# Shaping an antibody Fv against ClpS

Target, the Clp protease adapter protein ClpS from Nostocales: MSVETIEKRSTSRQLAPRYRVLLHNDDYNSMEYVVKVLMTTVTSITQPQAVSIMMEAHHNGLALVISCAQEHAEFYCETLTNHGLISTIEPDE

Starting heavy-chain and light-chain variable domains: VH: QVQLQQSGPELVRPGVSVKISCKGSGYTFTDRNMHWVKQSHAESLEWIGVIFLKRLDTNYNQKFKDKATMTVDISSSTAYLELARLTSEDSAIYYCARQFRGGQGMDYWGQGTLVTVSS VL: DIVMTQTPKFLLVSAGDKVTITCKASQSISKLLTWYQQKPGQSPKLLIYYASRRYTGVPDRFTGSGYGTDFTFTISTVQAEDLAVYFCQQESRRPVTFGGGTKVEIK

Folding the sequences together gives this model.
Amino acid sequence: MSVETIEKRSTSRQLAPRYRVLLHNDDYNSMEYVVKVLMTTVTSITQPQAVSIMMEAHHNGLALVISCAQEHAEFYCETLTNHGLISTIEPDE
Amino acid sequence: QVQLQQSGPELVRPGVSVKISCKGSGYTFTDRNMHWVKQSHAESLEWIGVIFLKRLDTNYNQKFKDKATMTVDISSSTAYLELARLTSEDSAIYYCARQFRGGQGMDYWGQGTLVTVSS
Amino acid sequence: DIVMTQTPKFLLVSAGDKVTITCKASQSISKLLTWYQQKPGQSPKLLIYYASRRYTGVPDRFTGSGYGTDFTFTISTVQAEDLAVYFCQQESRRPVTFGGGTKVEIK
Repeated sequence: MSVETIEKRSTSRQLAPRYRVLLHNDDYNSMEYVVKVLMTTVTSITQPQAVSIMMEAHHNGLALVISCAQEHAEFYCETLTNHGLISTIEPDE
Repeated sequence: QVQLQQSGPELVRPGVSVKISCKGSGYTFTDRNMHWVKQSHAESLEWIGVIFLKRLDTNYNQKFKDKATMTVDISSSTAYLELARLTSEDSAIYYCARQFRGGQGMDYWGQGTLVTVSS
Repeated sequence: DIVMTQTPKFLLVSAGDKVTITCKASQSISKLLTWYQQKPGQSPKLLIYYASRRYTGVPDRFTGSGYGTDFTFTISTVQAEDLAVYFCQQESRRPVTFGGGTKVEIK
């Protein structure tokens, strides 16, 4: 009895690409406001996590907010931007 | 299909005010921030400020804080720029421009509104 | 304010030439650098964002690169329709600032 192997069609859709949502430093918004927007936008983030993200962006210029599916990453990036923060997305390696 | 339609040209005398409109269509107006940009001549672009439509707040370039007032009417999907106490230095083309992504530019621009201040 | 120094101010080139424009920021802006094209009588059009990403519908001949303070915009094989003023822009820190523009003429 032989088994045919046809799993070569495409696996990219089965392995949904993930994206990093990044927060960039900005000197305009207060640290308290940045923490508030992070927590209200990405509801899974706790206050200590949001403070850590904000401090990393402040010190290093850039911080990882979350890694997630592309549609969620785009939503988070757009929402953070609409509240005056600087956010970008990049494919996760 | 995204379009930003601005009001027509203005010819005014020094000392008066003008109010420029920018109507957005083809997208959900409150999903994108709106910028205003001054072009005094072909190689001079200056950022006036941004309206954050989700928070209903503004941020101005300090250079323009006493000159420009940005407002919005959500129900008509229209942003406004009011310029006060005009002088000849305010003669320029004024653009509204929709935020693409944070820190990553503006993907749709209005056609521009020429303001000419004459004595 | 972050000063964006764009060079050259003017280029006269032949169709098929390579055009290179540089933009230098007075302090690091990471990759938060945008390039616009403004043809005569038109509004600016977004070409390149995040230093190197082409906006939708932008031809492959337009490329960008750079990080931090030094950025480069290239038209690999310039065409007659590329006659325009090109601007860089940063939004890493407010106020948003633009380069002084590069006028590209084709002859």

The target site combines helical residues (Y33, C77, E78, T81–H83), strand residues (L22, H24, L62, S87–P91) and loops (N25, D27–N29, G84, I86). Numbering runs sequentially along each chain.

Nothing here is measured: structures and binding outcomes are all computational predictions. Each round makes replacements in the current lead, initially the starting design, and is compared with it.

## Round 1: heavy-chain R32L and light-chain E91K

Heavy-chain R32 forms a salt bridge with target E78, and light-chain E91 grazes target I86. After R32L and E91K, does the binder bind more or less avidly?

Far less avidly, the prediction suggests, so the lead stands. No reliable pose emerges. Losing the salt bridge could matter, but so could the light-chain charge reversal.

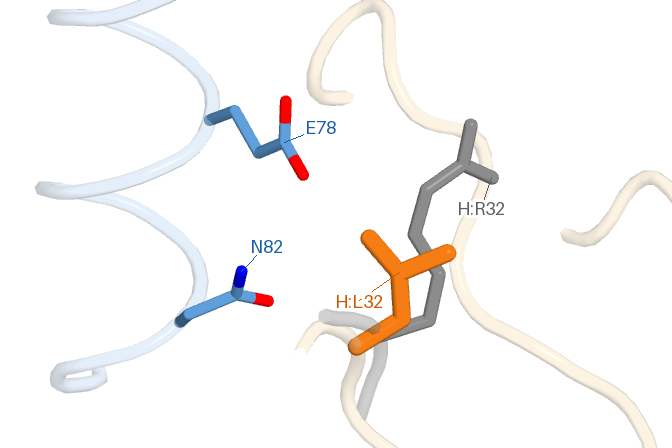
Heavy-chain R32L near target E78 and N82, with old side chains gray, new ones orange and target residues blue in all close-ups. Throughout, dashed lines are the polar contacts of just the one model drawn; the text follows the consensus of the predictions, so the two can differ.

## Round 2: light-chain Y50F

Light-chain Y50 lies against target T88 and E90 and hydrogen-bonds to both. With Y50F, would the complex be more or less stable?

Less stable, by prediction, and the lead stays. The binding mode becomes uncertain. Phenylalanine lacks only the hydroxyl, so those hydrogen bonds probably matter.

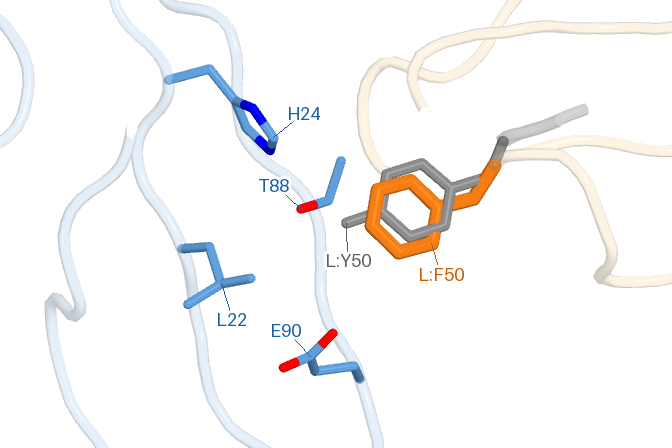
Light-chain Y50F with target L22, H24, T88 and E90.

## Round 3: heavy-chain K54Y and light-chain L32F

Heavy-chain K54 rests on target N82 and H83, and light-chain L32 on target H24 and I86. How would you characterise the effect of K54Y with L32F?

Unfavourable: predicted binding suffers, and both are discarded. The variant cannot be placed with confidence. Either rigid ring might crowd its site.

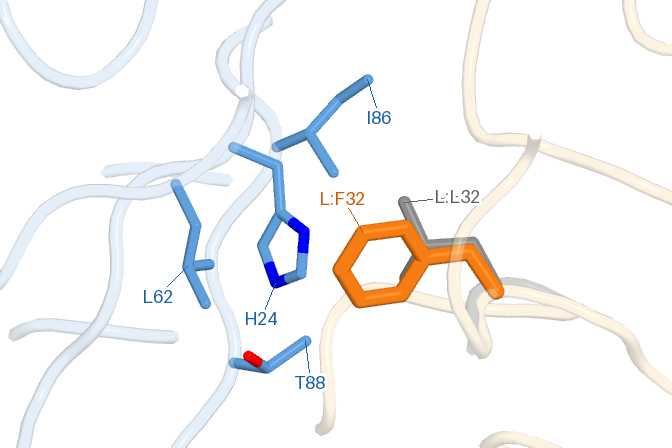
Light-chain L32F, laid onto the earlier pose, with target H24, L62, I86 and T88.

## Round 4: heavy-chain F52G

Heavy-chain F52 covers target G84. Would you expect F52G to loosen the binder's hold?

Yes, the modelled hold loosens greatly, so F52 stays. No dependable pose remains. A target glycine exposes backbone that a partner's side chain can cover, and a second glycine presumably leaves a gap.

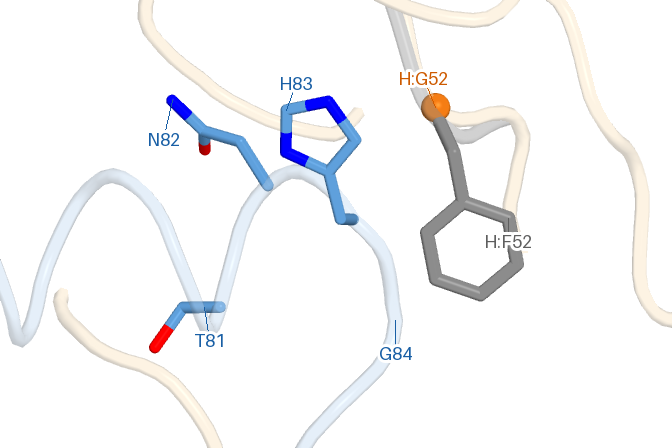
Heavy-chain F52G, laid onto the earlier pose, with target T81 through G84.

## Round 5: heavy-chain Q99H

Heavy-chain Q99 sits against target T81. Is Q99H enhancing, neutral or detrimental for affinity?

Detrimental, as computed, and the lead is unchanged. The pose is uncertain, but a ring may fit beside T81 less easily than flexible glutamine.

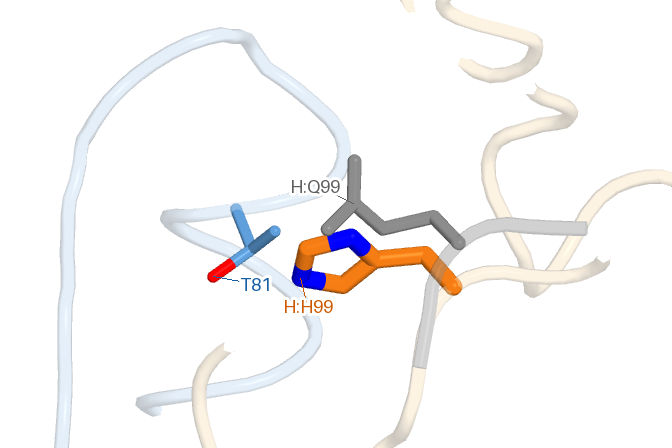
Heavy-chain Q99H beside target T81.

## Round 6: heavy-chain F52I and Q104L

Heavy-chain F52 covers target G84, while heavy-chain Q104 contacts target T88 and hydrogen-bonds to the S87 backbone. Would you keep or drop the F52I, Q104L variant?

Keep it; predicted binding improves, making this the current lead. I52 reaches target H83 as well as G84, and L104 retains the T88 contact without the hydrogen bond. Light-chain R94 settles against target Y28, while heavy-chain R55 leaves target H83 and light-chain Y50 loses its bond to T88. Better nonpolar fit may outweigh these losses, though neither replacement can be credited alone.

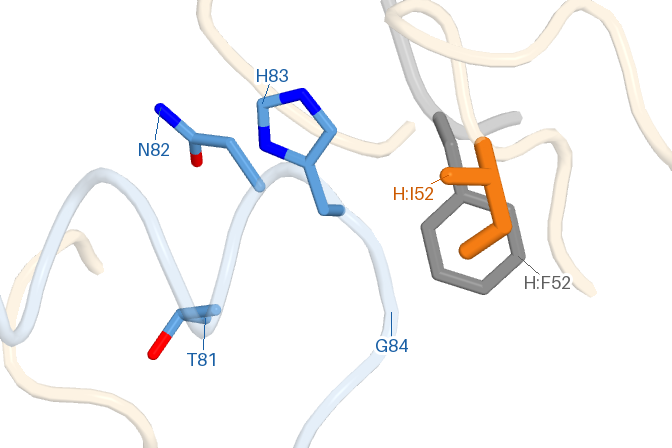
Heavy-chain F52I with target T81 through G84.

## Round 7: heavy-chain I52W and light-chain R53I

Heavy-chain I52 contacts target H83 and G84, and light-chain R53 hydrogen-bonds to the target I89 backbone. After I52W and R53I, is binding more or less avid?

Less avid, the model indicates, so neither is kept. W52 trades H83 for target Y28, which light-chain R94 stops touching. I53 leans on target E90 but cannot make arginine's hydrogen bond. Heavy-chain D31 also approaches the like-charged target E78. These costs may outweigh gains such as a restored bond from heavy-chain R55 to the H83 backbone.

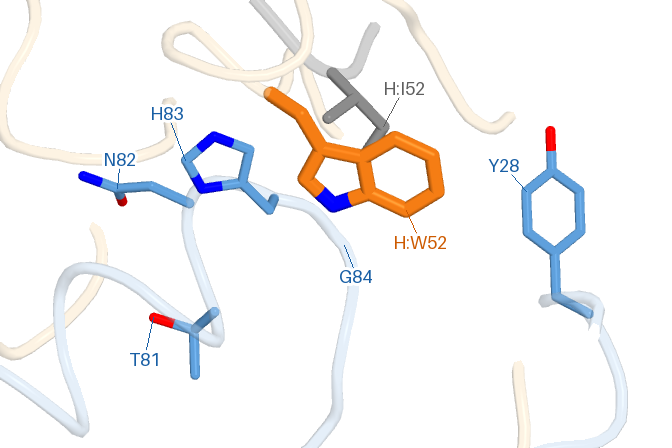
Heavy-chain I52W with target Y28 and T81 through G84.

## Round 8: heavy-chain G103N and light-chain S92Y

Heavy-chain G103 brushes target C77, T81 and S87, and light-chain S92 brushes target N25 and I86. With G103N and S92Y, would the complex be more or less stable?

Much less stable, by prediction, and the lead holds. No convincing pose is found. Both original residues are small and already near the target, so one or both sites may lack room.

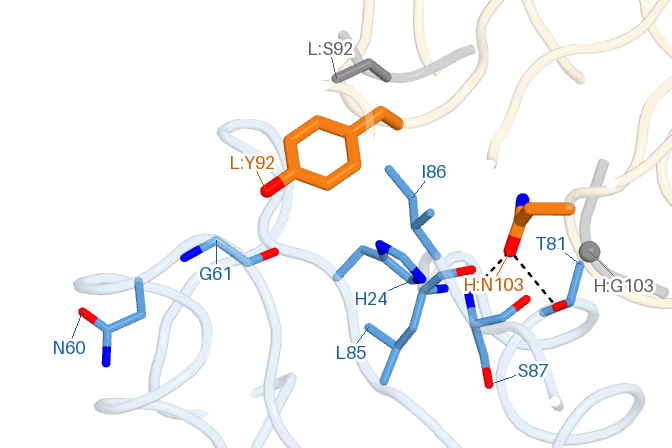
Heavy-chain G103N and light-chain S92Y with target H24, T81, I86, S87 and their neighbours.

## Round 9: heavy-chain R55G and light-chain L32I

Heavy-chain R55 lies on target Y33, and light-chain L32 on target H24 and I86. What effect do R55G and L32I have on binding?

An unfavourable one: computed binding suffers, and both are set aside. G55 makes no lasting contact, I32 keeps only H24, and light-chain Y50 loses its bond to target E90. Thinner packing at either site could be responsible.

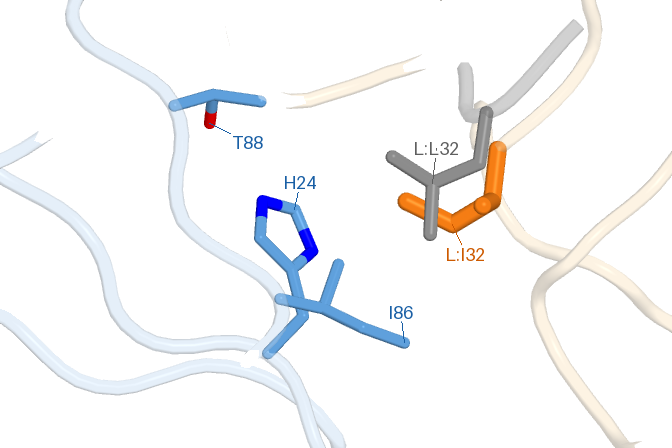
Light-chain L32I with target H24, I86 and T88.

## Round 10: heavy-chain R101G and G103S

Heavy-chain R101 rests against target E78, and heavy-chain G103 skims target C77, T81 and S87. Would you expect R101G with G103S to loosen the hold?

Yes, it is predicted to loosen, so the lead stays. G101 hardly reaches E78, and S103 only skims T81 and S87. Heavy-chain G102 gains a backbone bond to T81, but heavy-chain Q99 and L104 lose their packing and light-chain Y50 its bond to target E90. The CDR-H3 loop seems less well seated.

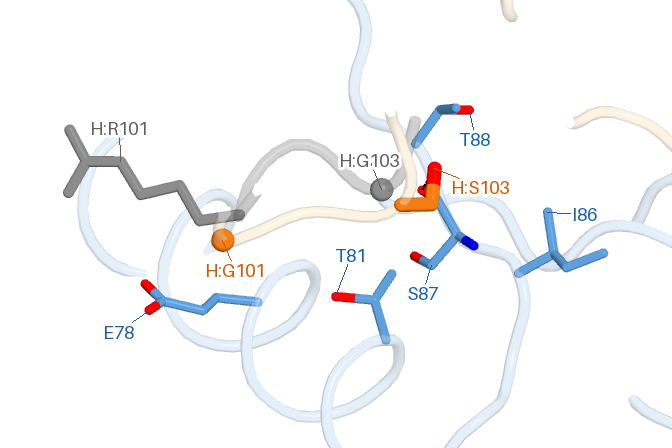
Heavy-chain R101G and G103S with target E78, T81 and I86 through T88.

## Round 11: heavy-chain N33D and K54E

Heavy-chain N33 hydrogen-bonds to the target T81 backbone and touches N82, while heavy-chain K54 contacts target N82 and H83. Are N33D and K54E together enhancing, neutral or detrimental?

Strongly detrimental to predicted affinity, so both are dropped. No credible pose results. Both add negative charge near a helix end, where exposed carbonyls and nearby target E78 would plausibly repel it.

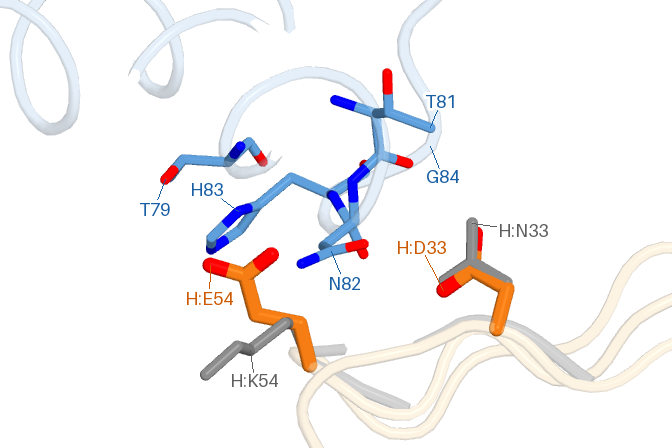
Heavy-chain N33D and K54E, laid onto the earlier pose, with target T79 and T81 through G84.

## Round 12: heavy-chain I52G and light-chain L32S

Heavy-chain I52 covers target H83 and G84, and light-chain L32 covers target H24 and I86. Would you keep or drop the I52G, L32S variant?

Drop it; predicted binding falls sharply, and the pose is unresolved. Both replacements remove nonpolar bulk. Round 4 suggests that glycine at heavy-chain 52 could suffice, leaving serine's share unknown.

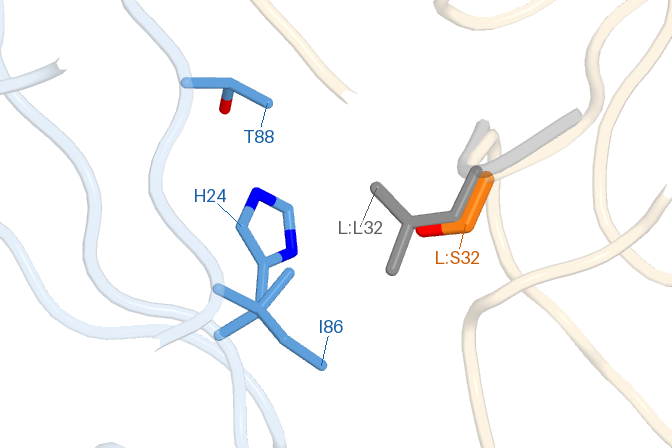
Light-chain L32S, laid onto the earlier pose, with target H24, I86 and T88.

## Round 13: heavy-chain G102K

Heavy-chain G102 lightly touches target C77, S87 and T88. After G102K, does the binder bind more or less avidly?

More avidly, the prediction suggests, and this becomes the current lead. K102 only grazes target E74, C77 and S87. Elsewhere, light-chain K31 gains a salt bridge with target E90, and light-chain Y50 regains its bond to T88. Lysine's own contacts explain little, though attraction to the acidic surface or a subtly reseated loop may help.

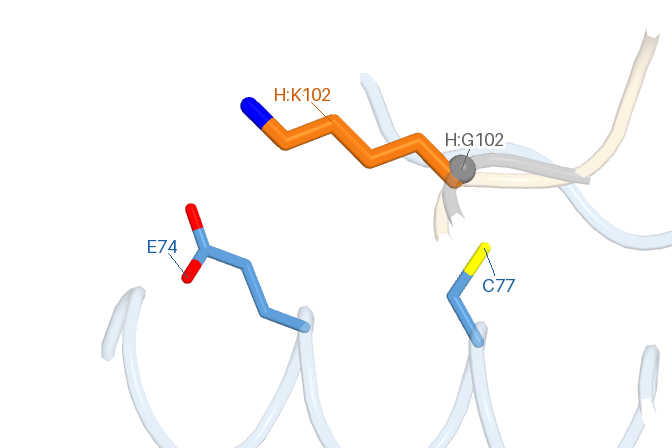
Heavy-chain G102K near target E74 and C77.

## Round 14: heavy-chain R55D

Heavy-chain R55 lies against the ring of target Y33. With R55D, would the complex be more or less stable?

Far less stable, as modelled, so R55 stays. No trustworthy pose emerges. Short, negative aspartate probably cannot replace a long cation against an aromatic ring, consistent with glycine's lost contact in round 9.

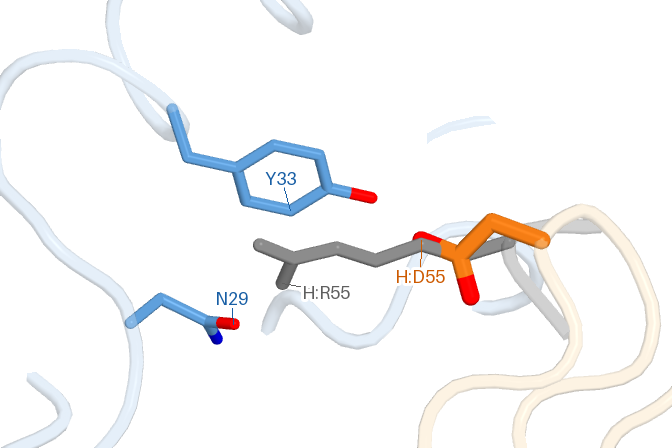
Heavy-chain R55D, laid onto the earlier pose, with target N29 and Y33.

## Round 15: light-chain S30Y and V96M

Neither light-chain S30 nor V96 contacts the target consistently. How would you characterise the effect of S30Y with V96M?

Favourable: predicted binding improves, and both enter the current lead. Y30 nestles against target H24 and L62 and hydrogen-bonds to E90, while M96 makes no lasting contact. Tyrosine's ring and hydroxyl suit this mixed surface and offer the likelier explanation, although it is never tested alone.

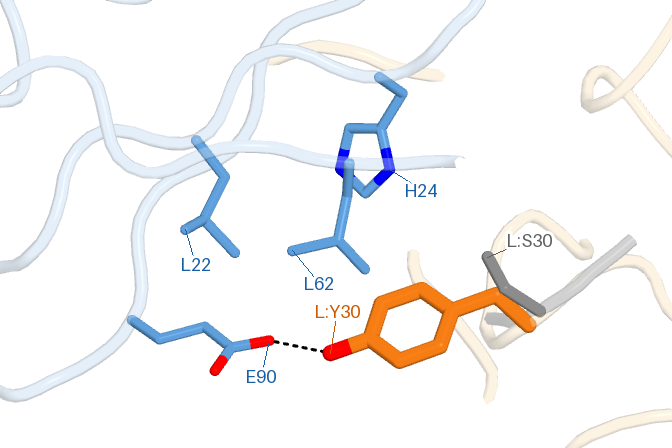
Light-chain S30Y with target L22, H24, L62 and E90.

## Round 16: heavy-chain R32N and light-chain P95F

Heavy-chain R32 now only brushes target E78 and N82, and light-chain P95 has no persistent target contact. Would you expect R32N with P95F to loosen the hold?

Yes, the computed hold loosens, and neither is kept. N32 brushes only N82, F95 stays off the target, and light-chain R94 gains a bond to the target G84 backbone. The contacts do not explain the decline; lost positive charge or altered loop shape might.

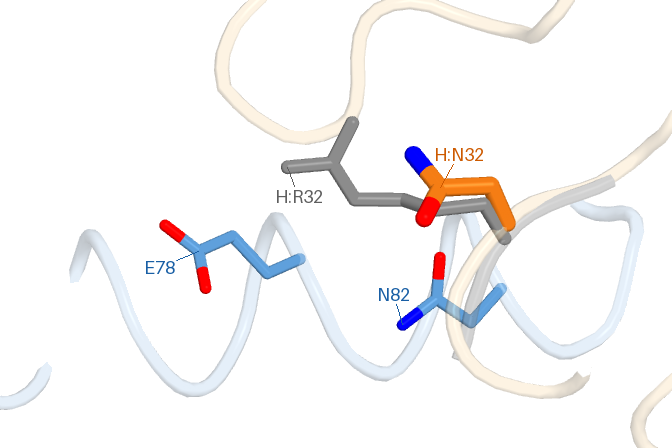
Heavy-chain R32N near target E78 and N82.

## Round 17: light-chain R94P

Light-chain R94 rests on target Y28. Is R94P enhancing, neutral or detrimental for affinity?

Strongly detrimental, by prediction, so the lead stands. P94 loses contact and the pose shifts. Heavy-chain K102 gains contacts with target G84 and I86, and light-chain L32 with I86, but heavy-chain D31 and N33 lose their hydrogen bonds to target N82 and T81. Proline probably both removes an anchor and constrains CDR-L3.

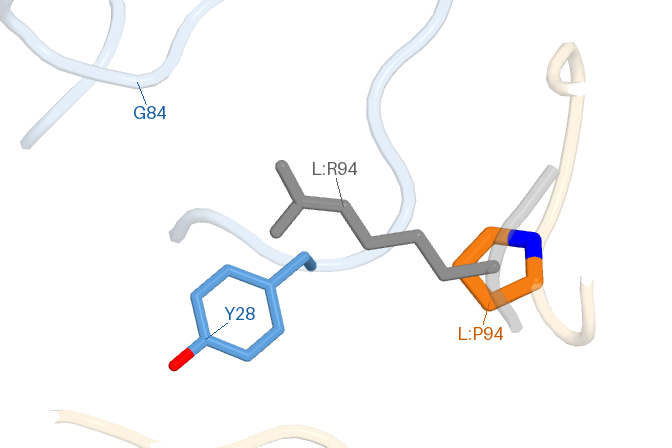
Light-chain R94P with target Y28 and G84.

## The best design and what ClpS wants

The best design comes from round 15 and carries heavy-chain F52I, G102K and Q104L with light-chain S30Y and V96M. Its predicted binding is far better than the starting design's, with moderate confidence in the interface.

Final sequences: VH: QVQLQQSGPELVRPGVSVKISCKGSGYTFTDRNMHWVKQSHAESLEWIGVIILKRLDTNYNQKFKDKATMTVDISSSTAYLELARLTSEDSAIYYCARQFRKGLGMDYWGQGTLVTVSS VL: DIVMTQTPKFLLVSAGDKVTITCKASQSIYKLLTWYQQKPGQSPKLLIYYASRRYTGVPDRFTGSGYGTDFTFTISTVQAEDLAVYFCQQESRRPMTFGGGTKVEIK

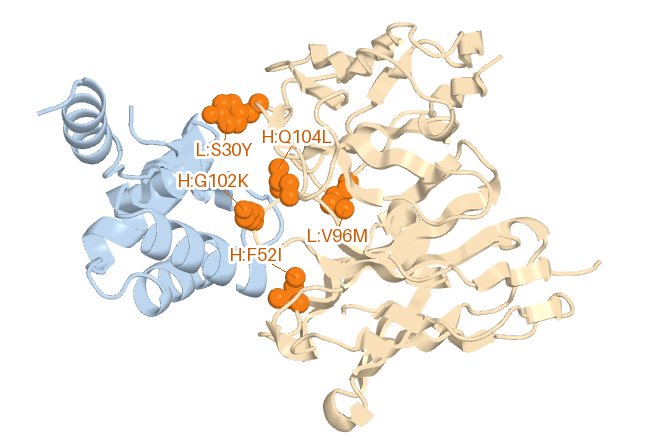
The final complex, with the target pale blue, the binder pale orange and side chains changed from the start as orange spheres.

Around target T81–G84, the predictions favor a nonpolar side chain such as isoleucine at heavy-chain 52, polar N33 and Q99, and lysine at 54. They also favor positive heavy-chain residues at 101 and 102, facing target E78 and E74, and arginines at heavy-chain 55 and light-chain 94, against target Y33 and Y28.

Across target H24, T88 and E90, they favor tyrosines at light-chain 30 and 50, with leucine at 32 for packing. Light-chain K31 and R93 supply salt bridges to target E90 and D27, and light-chain R53 bonds to the target I89 backbone.

The clearest things to avoid, each tested alone, are glycine at heavy-chain 52, aspartate at 55, histidine at 99, phenylalanine at light-chain 50 and proline at 94. Paired replacements argue more tentatively against acids at heavy-chain 33 and 54 and added bulk at heavy-chain 103 or light-chain 92.